Designing a Minibinder for an ArsR-Type Helix-Turn-Helix Protein

A protein surface that mixes exposed aromatic rings with acidic side chains poses a chemical problem: a binder must cover the nonpolar groups while leaving the charged ones access to water or to a polar partner. The target here, an HTH arsR-type domain-containing protein from Chloroflexota, presents such a site. All structures and binding outcomes below are computed predictions, not measurements.

Target sequence: MATTNQGNTTRNTQSGSTGSLSVLSRQSGSTHHSSVGVGPKFVPALSEDEAIGQARLLKALADPTRLRILSLLSRYEGEVCVFEIVESFTLEQPTISHHLRILRDAGLVDCRKKGLWAYYYVRREALNRARDVISGIVS

Starting binder sequence: PLTEEEKREFKRTVIRLLKRLRERGLEEELAEVKRVAHAFDTDDEAVQRRVYEAMRRLAARVDRLLQ

Folding the sequences together gives this model.
Amino acid sequence: MATTNQGNTTRNTQSGSTGSLSVLSRQSGSTHHSSVGVGPKFVPALSEDEAIGQARLLKALADPTRLRILSLLSRYEGEVCVFEIVESFTLEQPTISHHLRILRDAGLVDCRKKGLWAYYYVRREALNRARDVISGIVS
Amino acid sequence: PLTEEEKREFKRTVIRLLKRLRERGLEEELAEVKRVAHAFDTDDEAVQRRVYEAMRRLAARVDRLLQ
Repeated sequence: MATTNQGNTTRNTQSGSTGSLSVLSRQSGSTHHSSVGVGPKFVPALSEDEAIGQARLLKALADPTRLRILSLLSRYEGEVCVFEIVESFTLEQPTISHHLRILRDAGLVDCRKKGLWAYYYVRREALNRARDVISGIVS
Repeated sequence: PLTEEEKREFKRTVIRLLKRLRERGLEEELAEVKRVAHAFDTDDEAVQRRVYEAMRRLAARVDRLLQ
């Protein structure tokens, strides 16, 4: 019967690629000694709240249409009117608007209104944060 | 000044024309529609009225062209 122990399920001694990752089996770099006698020796560097926020940002990027929208907006200086975004794809306007909302809610783009039209631009600091999330994992 | 329905009609017309013209590769007409659509970005209500009327004329011309 599987148990849902956090930190560790009885150790299957499965060495190997698919074994449960215990906190104790993963450590990068040299050991920083701690004299604690309770709980796991190693603790995830990300808090749960940090991981949730970082995952939300990366999920917004994980779509071919949204990547293409971002590449379009990044290519042109300044802002791009929503009707030009819609015209650049074979997709219908509600579909494009849905993707723009996802990107905006994630902070990857923003918009402002001029007259009747919304104009969109990339928030480069959010893209830089997404890059930093990946870099932080592999450092 | 334009009513809210006239503004919605303007937006719908712009999108419709851009899609049809893009499908046909009519770049000159595409550029004209974009220029008229951008001209609406003003606070001057008299200009907005003229731009609305210009888009209606442009739509009729494009519809005849694409018949």

The binder has 67 residues, so every residue numbered above 67 belongs to the target. The site comprises a helix bearing F83, E84, V86 and E87, the loop that follows it, and a strand-and-loop segment from K114 to Y119 that includes L116 and W117. Two binder helices and a loop lie against it. Each variant is made from the best design so far, the incumbent, and is compared with it. The starting design is the first incumbent and remains so until a replacement is stated.

Variant 1. R22K exchanges an arginine in binder helix 1, salt-bridged to target E87, for lysine. Predicted affinity is essentially unchanged. The lysine rests against E87 and hydrogen-bonds to its backbone, which may compensate for the missing salt bridge, if that bridge contributes much at all.

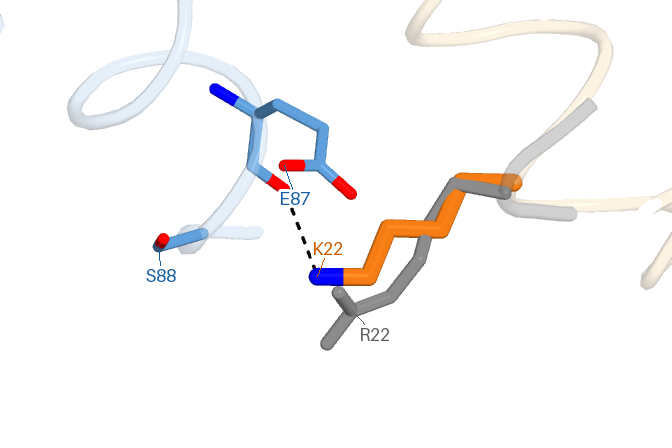
R22K beside target E87 and S88, with the old side chain in gray, the new one in orange and target residues in blue. Throughout, dashed lines are the polar contacts of just the one model drawn; some don't hold up in repeat predictions, and the text doesn't count them.

Variant 2. D41I places isoleucine in the binder loop after helix 2, where aspartate touches target K114 and Y119 and hydrogen-bonds to the tyrosine. The mutation is predicted to be harmless. Isoleucine keeps only the K114 contact, while binder F40 gains a main-chain hydrogen bond with target L116 that may offset the loss.

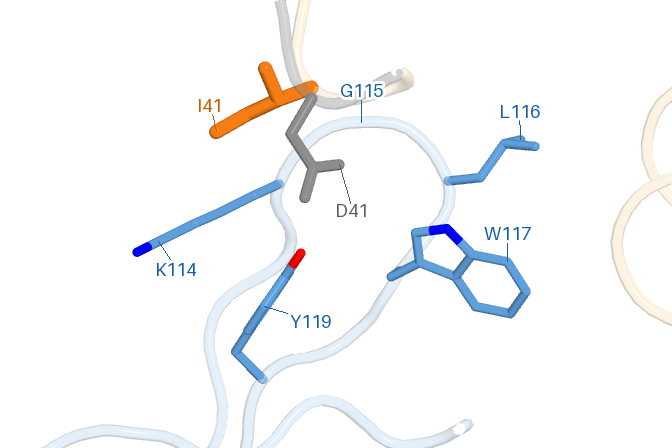
D41I with the target segment from K114 to W117, and Y119.

Variant 3. H38L removes a helix 2 histidine that lies against target F83 and Y119 and hydrogen-bonds to E84 and Y119. The variant is predicted to bind about as well as the incumbent. Leucine contacts C81, F83 and Y119, and binder D41 now reaches G115 and W117. Added packing apparently substitutes for the hydrogen bonds.

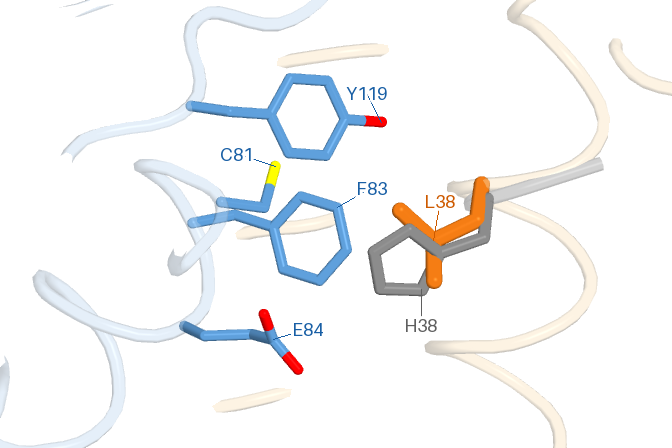
H38L among target C81, F83, E84 and Y119.

Variant 4. K34R alters a helix 2 lysine that touches target F83 and pairs with E87. The calculation shows no clear preference. Arginine keeps the salt bridge but leaves F83. Binder R22 trades its own E87 bridge for a bond to that residue's backbone, and binder K19 pairs with E92, so the polar network seems to rearrange without net gain.

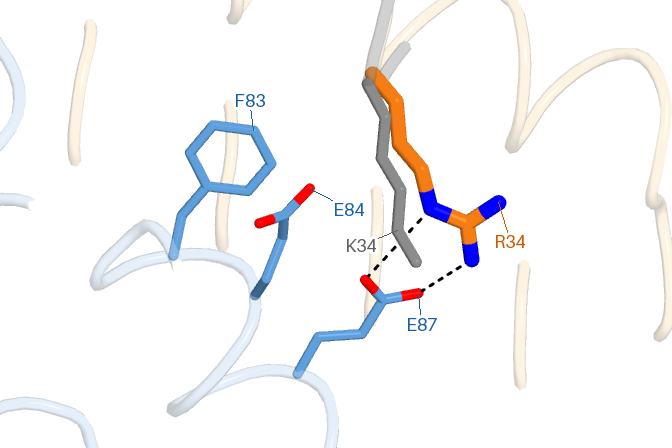
K34R near target F83, E84 and E87.

Variant 5. A37V adds two methyl groups to a helix 2 alanine that sits against target F83 and W117 and hydrogen-bonds through its backbone to W117. Predicted affinity decreases sharply. No reliable bound arrangement emerges, so the cause must be inferred: branched valine probably cannot fit where the helix passes so close to the aromatic rings.

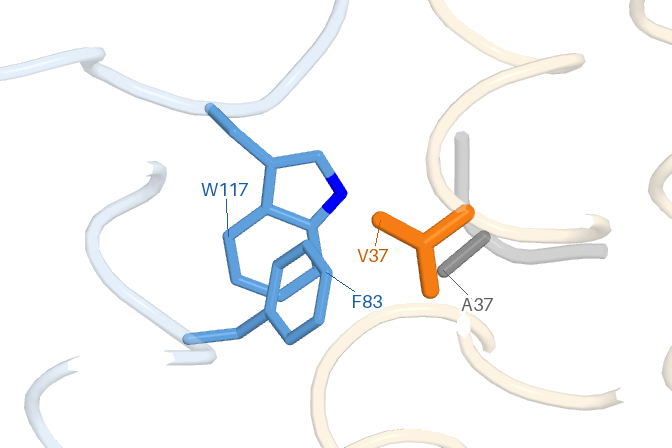
A37V with target F83 and W117.

Variant 6. L18F/K19E changes neighbors in helix 1. L18 contacts target F83 and E87, and K19 hydrogen-bonds to the backbone of L91. Predicted binding is much weaker, and the binder cannot be placed with confidence. Phenylalanine may crowd the interface, or glutamate may be repelled by target E87 and E92, but the two effects cannot be separated.

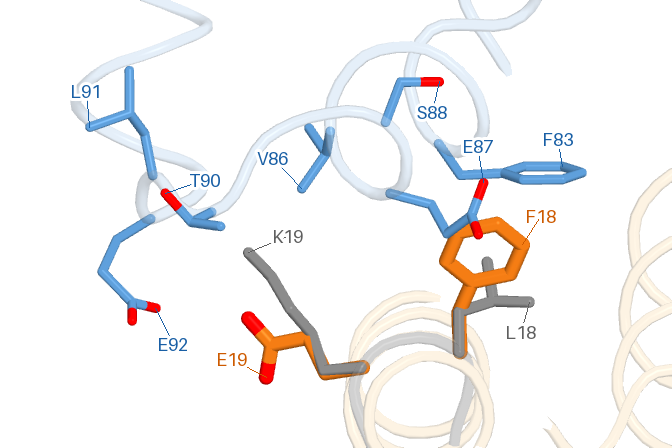
L18F/K19E laid onto the incumbent's pose, near target F83, E87, L91 and E92.

Variant 7. F40L replaces a helix 2 phenylalanine that leans on target L116. Predicted binding stays about the same. Leucine touches the same residue, suggesting that this nonpolar contact does not require an aromatic ring.

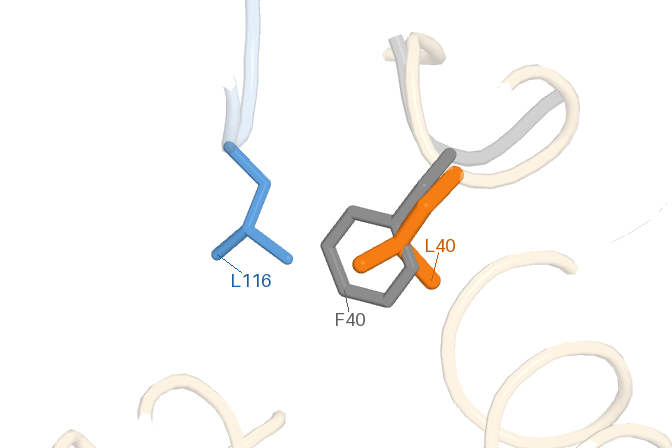
F40L next to target L116.

Variant 8. R22V substitutes a short nonpolar side chain for the arginine paired with target E87. This mutation is predicted to be harmless. Valine contacts T90 and L91 instead, and binder K19 loses its bond to the L91 backbone. Neither of the lost polar interactions appears indispensable.

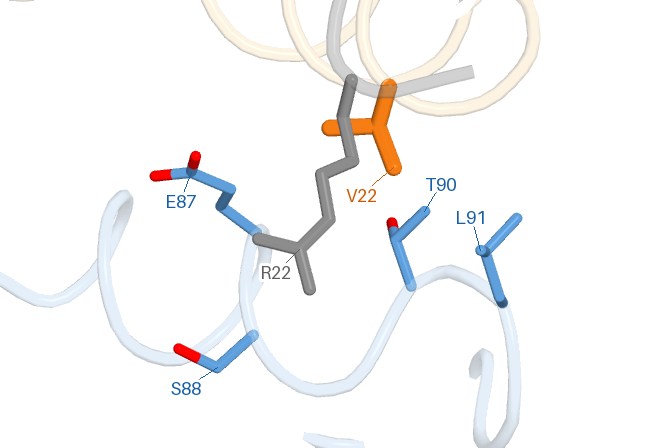
R22V with target E87, S88, T90 and L91.

Variant 9. L18H puts histidine in place of the helix 1 leucine that meets target F83 and E87. The variant is predicted to bind worse. Histidine retains both neighbors, but binder K19 loses its bond to L91, R22 its bridge to E87, and K34 its contact with F83. Each loss is tolerated in other variants, so the likelier cause is their sum, or a polar ring covering F83 less well than leucine does.

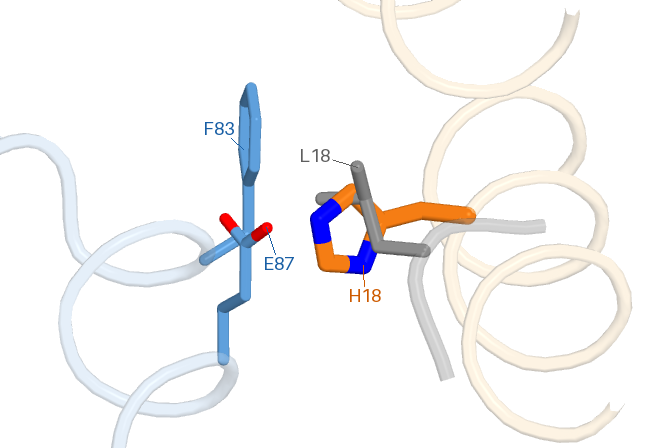
L18H beside target F83 and E87.

Variant 10. K7F/K19M makes two helix 1 lysines nonpolar. K7 touches target L116, while K19 bonds to the L91 backbone. The pair is disfavored by the calculation. F7 still meets L116, but M19 only grazes L91. Binder R22 gives up its E87 bridge for the F89 backbone, and D41 shifts its packing from Y119 to W117. Removing positive charge near an acidic surface may be costly, although neither mutation can be blamed individually.

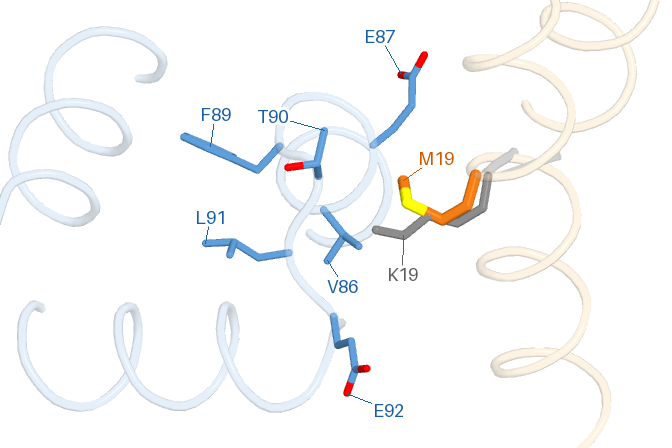
The K19M mutation of K7F/K19M, with target V86, E87 and F89 through E92.

Variant 11. L30V/D41T changes a helix 2 leucine that just brushes target E87, along with the loop aspartate that contacts K114 and Y119. Predicted affinity holds steady. V30 remains marginal, and T41 exchanges the aspartate's contacts for a main-chain hydrogen bond with G115. The loop seems to have comparable alternative ways of meeting the target.

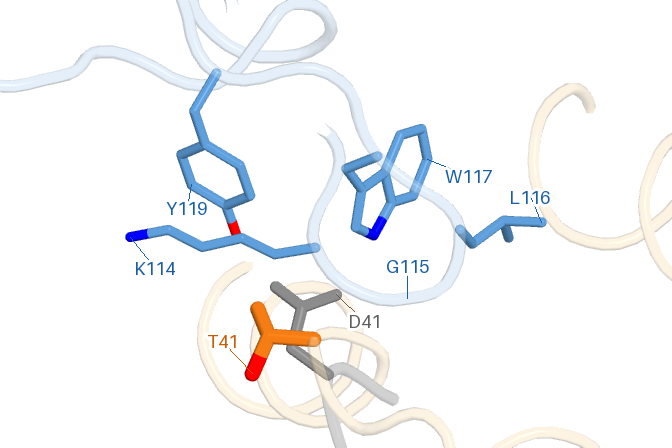
The D41T mutation of L30V/D41T, with target K114 through W117 and Y119.

Variant 12. H38R introduces arginine where histidine touches target F83 and Y119 and bonds to E84 and Y119. The calculation rates it level with the incumbent. Arginine stays against F83 and forms a salt bridge with E84, but it leaves Y119, and binder D41 also loses its packing there. Gain and loss plausibly cancel.

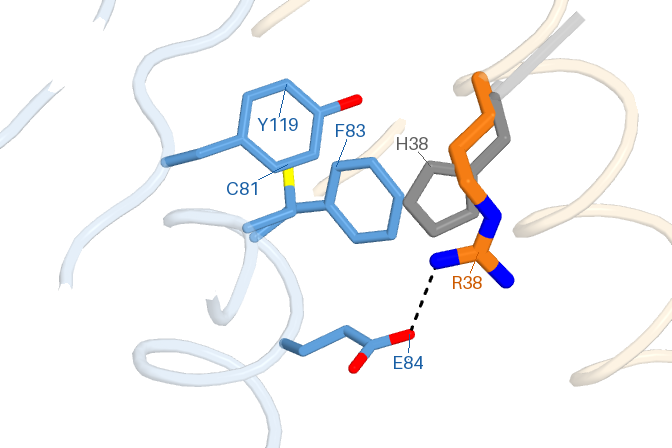
H38R among target C81, F83, E84 and Y119.

Variant 13. K11W replaces a helix 1 lysine lying along target L116 and W117 with tryptophan. The variant is predicted to bind far worse, and no trustworthy model of the complex results. Lysine's slender hydrocarbon stem can follow a nonpolar surface, whereas a rigid indole may be too bulky for the same space.

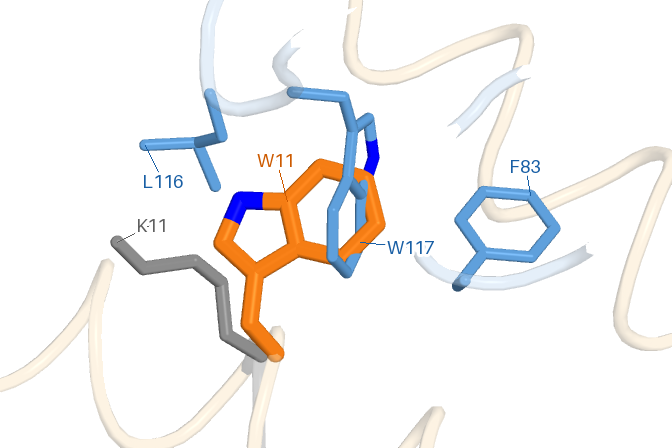
K11W laid onto the incumbent's pose, with target F83, L116 and W117.

Variant 14. R22K/D41S changes both the arginine paired with target E87 and the aspartate that meets K114 and Y119. Predicted affinity increases, and this variant becomes the incumbent. K22 lies against E87, engaging both its carboxylate and its backbone, while S41 preserves the aspartate's contacts. Binder F40 gains a main-chain bond with L116, and K19 loses its bond to L91. Since R22K alone is neutral, the gain presumably comes from serine or from the combination. Serine may help by bonding to Y119 without bringing a charge into the interface.

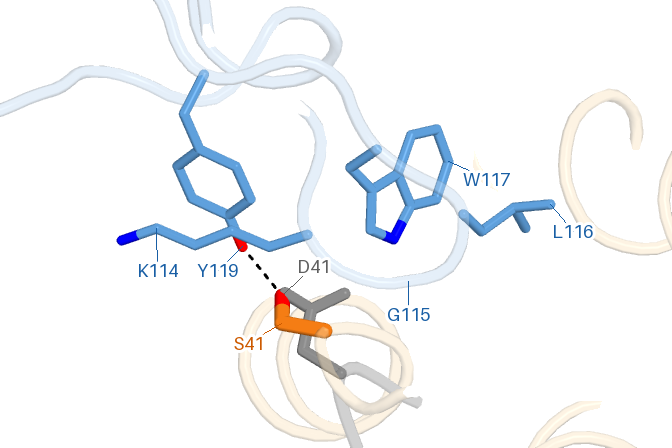
The D41S mutation of R22K/D41S, with target K114 through W117 and Y119.

Variant 15. F40M, made on the R22K/D41S background, replaces the phenylalanine that touches target L116 and shares a main-chain bond with it. Predicted binding is stronger, and the mutation is carried forward. Methionine keeps both interactions, and binder K11 gains a hydrogen bond to the L116 backbone. A flexible, unbranched side chain may let the helices settle more closely around L116. Leucine, neutral in variant 7, is branched, though that comparison also involves a different background.

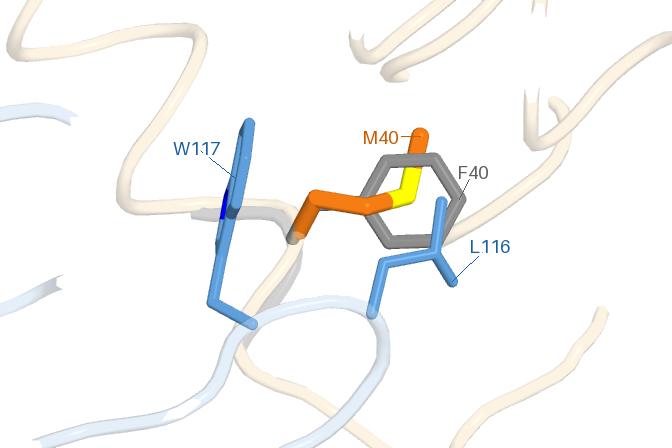
F40M beside target L116 and W117.

Variant 16. D43N neutralizes a binder loop aspartate that makes only glancing contact with target G115. The mutation is predicted to be neither helpful nor harmful, and it is not retained. Asparagine is equally peripheral, which probably explains why the charge matters little.

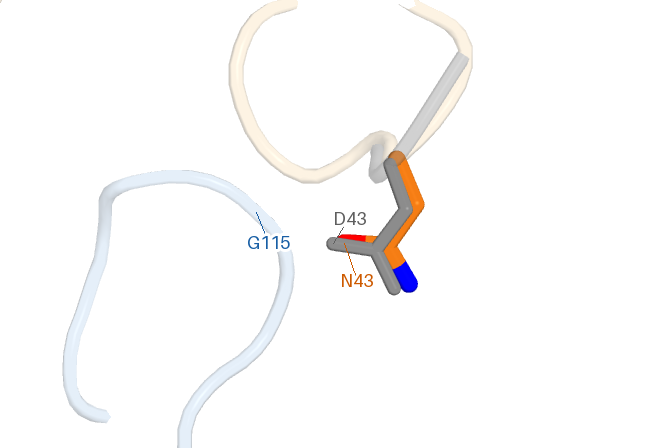
D43N near target G115.

Variant 17. I15Y exchanges a helix 1 isoleucine, in contact with target F83 and V86, for tyrosine. The mutation is predicted to be helpful and joins the incumbent. Tyrosine keeps those contacts and extends to Q93 and W117. There appears to be room here for a ring that spans the target's helix and strand, covering more nonpolar surface.

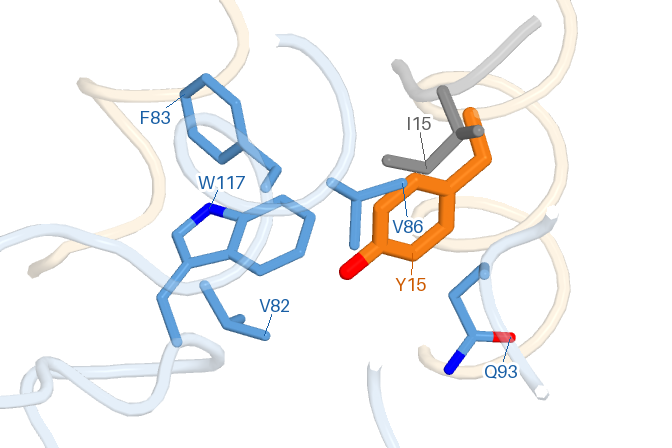
I15Y among target V82, F83, V86, Q93 and W117.

Variant 18. H38R is made in the new incumbent, where histidine touches target F83 and bonds to E84 and Y119. Predicted affinity is about the same, so histidine stays. Arginine retains F83 and pairs with E84, but the bond to Y119 disappears and binder K34 loses its own bridge to E84. The new ion pair seems merely to displace an existing one.

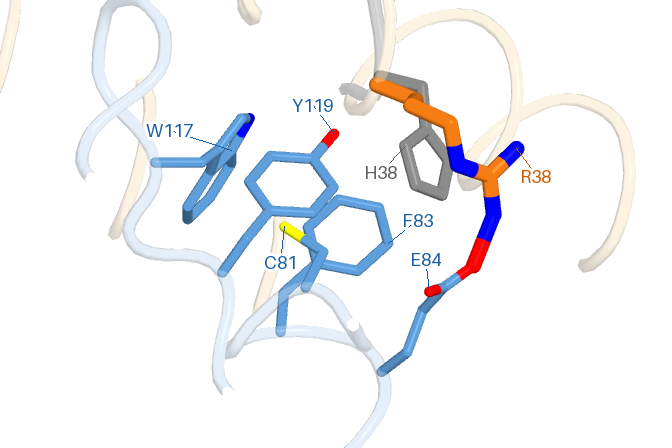
H38R with target C81, F83, E84, W117 and Y119.

The best design overall is variant 17, which carries I15Y/R22K/F40M/D41S. It is predicted to bind far better than the starting design, and its interface is modeled with confidence.

Final sequence: PLTEEEKREFKRTVYRLLKRLKERGLEEELAEVKRVAHAMSTDDEAVQRRVYEAMRRLAARVDRLLQ

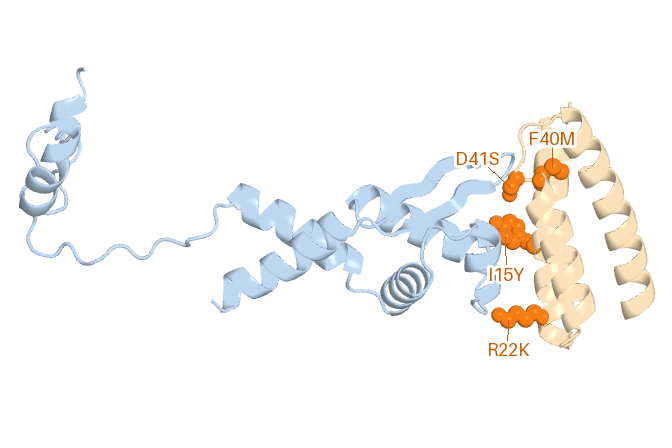
The final complex, with the target in pale blue, the binder in pale orange and the side chains of I15Y/R22K/F40M/D41S as orange spheres.

For this target, the predictions favor a closely fitted cover over F83, L116 and W117. Binder F10, V14, Y15, L18 and A37 form its center, with a large aromatic side chain preferred at 15, leucine over histidine at 18, and small alanine at 37. Around target L116, flexible chains are favored: lysine at 11 and methionine at 40, with K7 alongside. Serine at 41, in combination with lysine at 22, suits the edge formed by target K114 and Y119.

Along the acidic rim, the favored design sets binder K19 against target E92, K22 against E87, and K34 against E84 and E87. Individual polar contacts are often exchangeable in the calculations: position 22 tolerates valine, 34 arginine, and 38 leucine or arginine. The changes to avoid are those that lower predicted affinity: valine at 37, tryptophan at 11, histidine at 18, and the pairs L18F/K19E and K7F/K19M, both of which remove the positive charge at 19 while adding a ring elsewhere.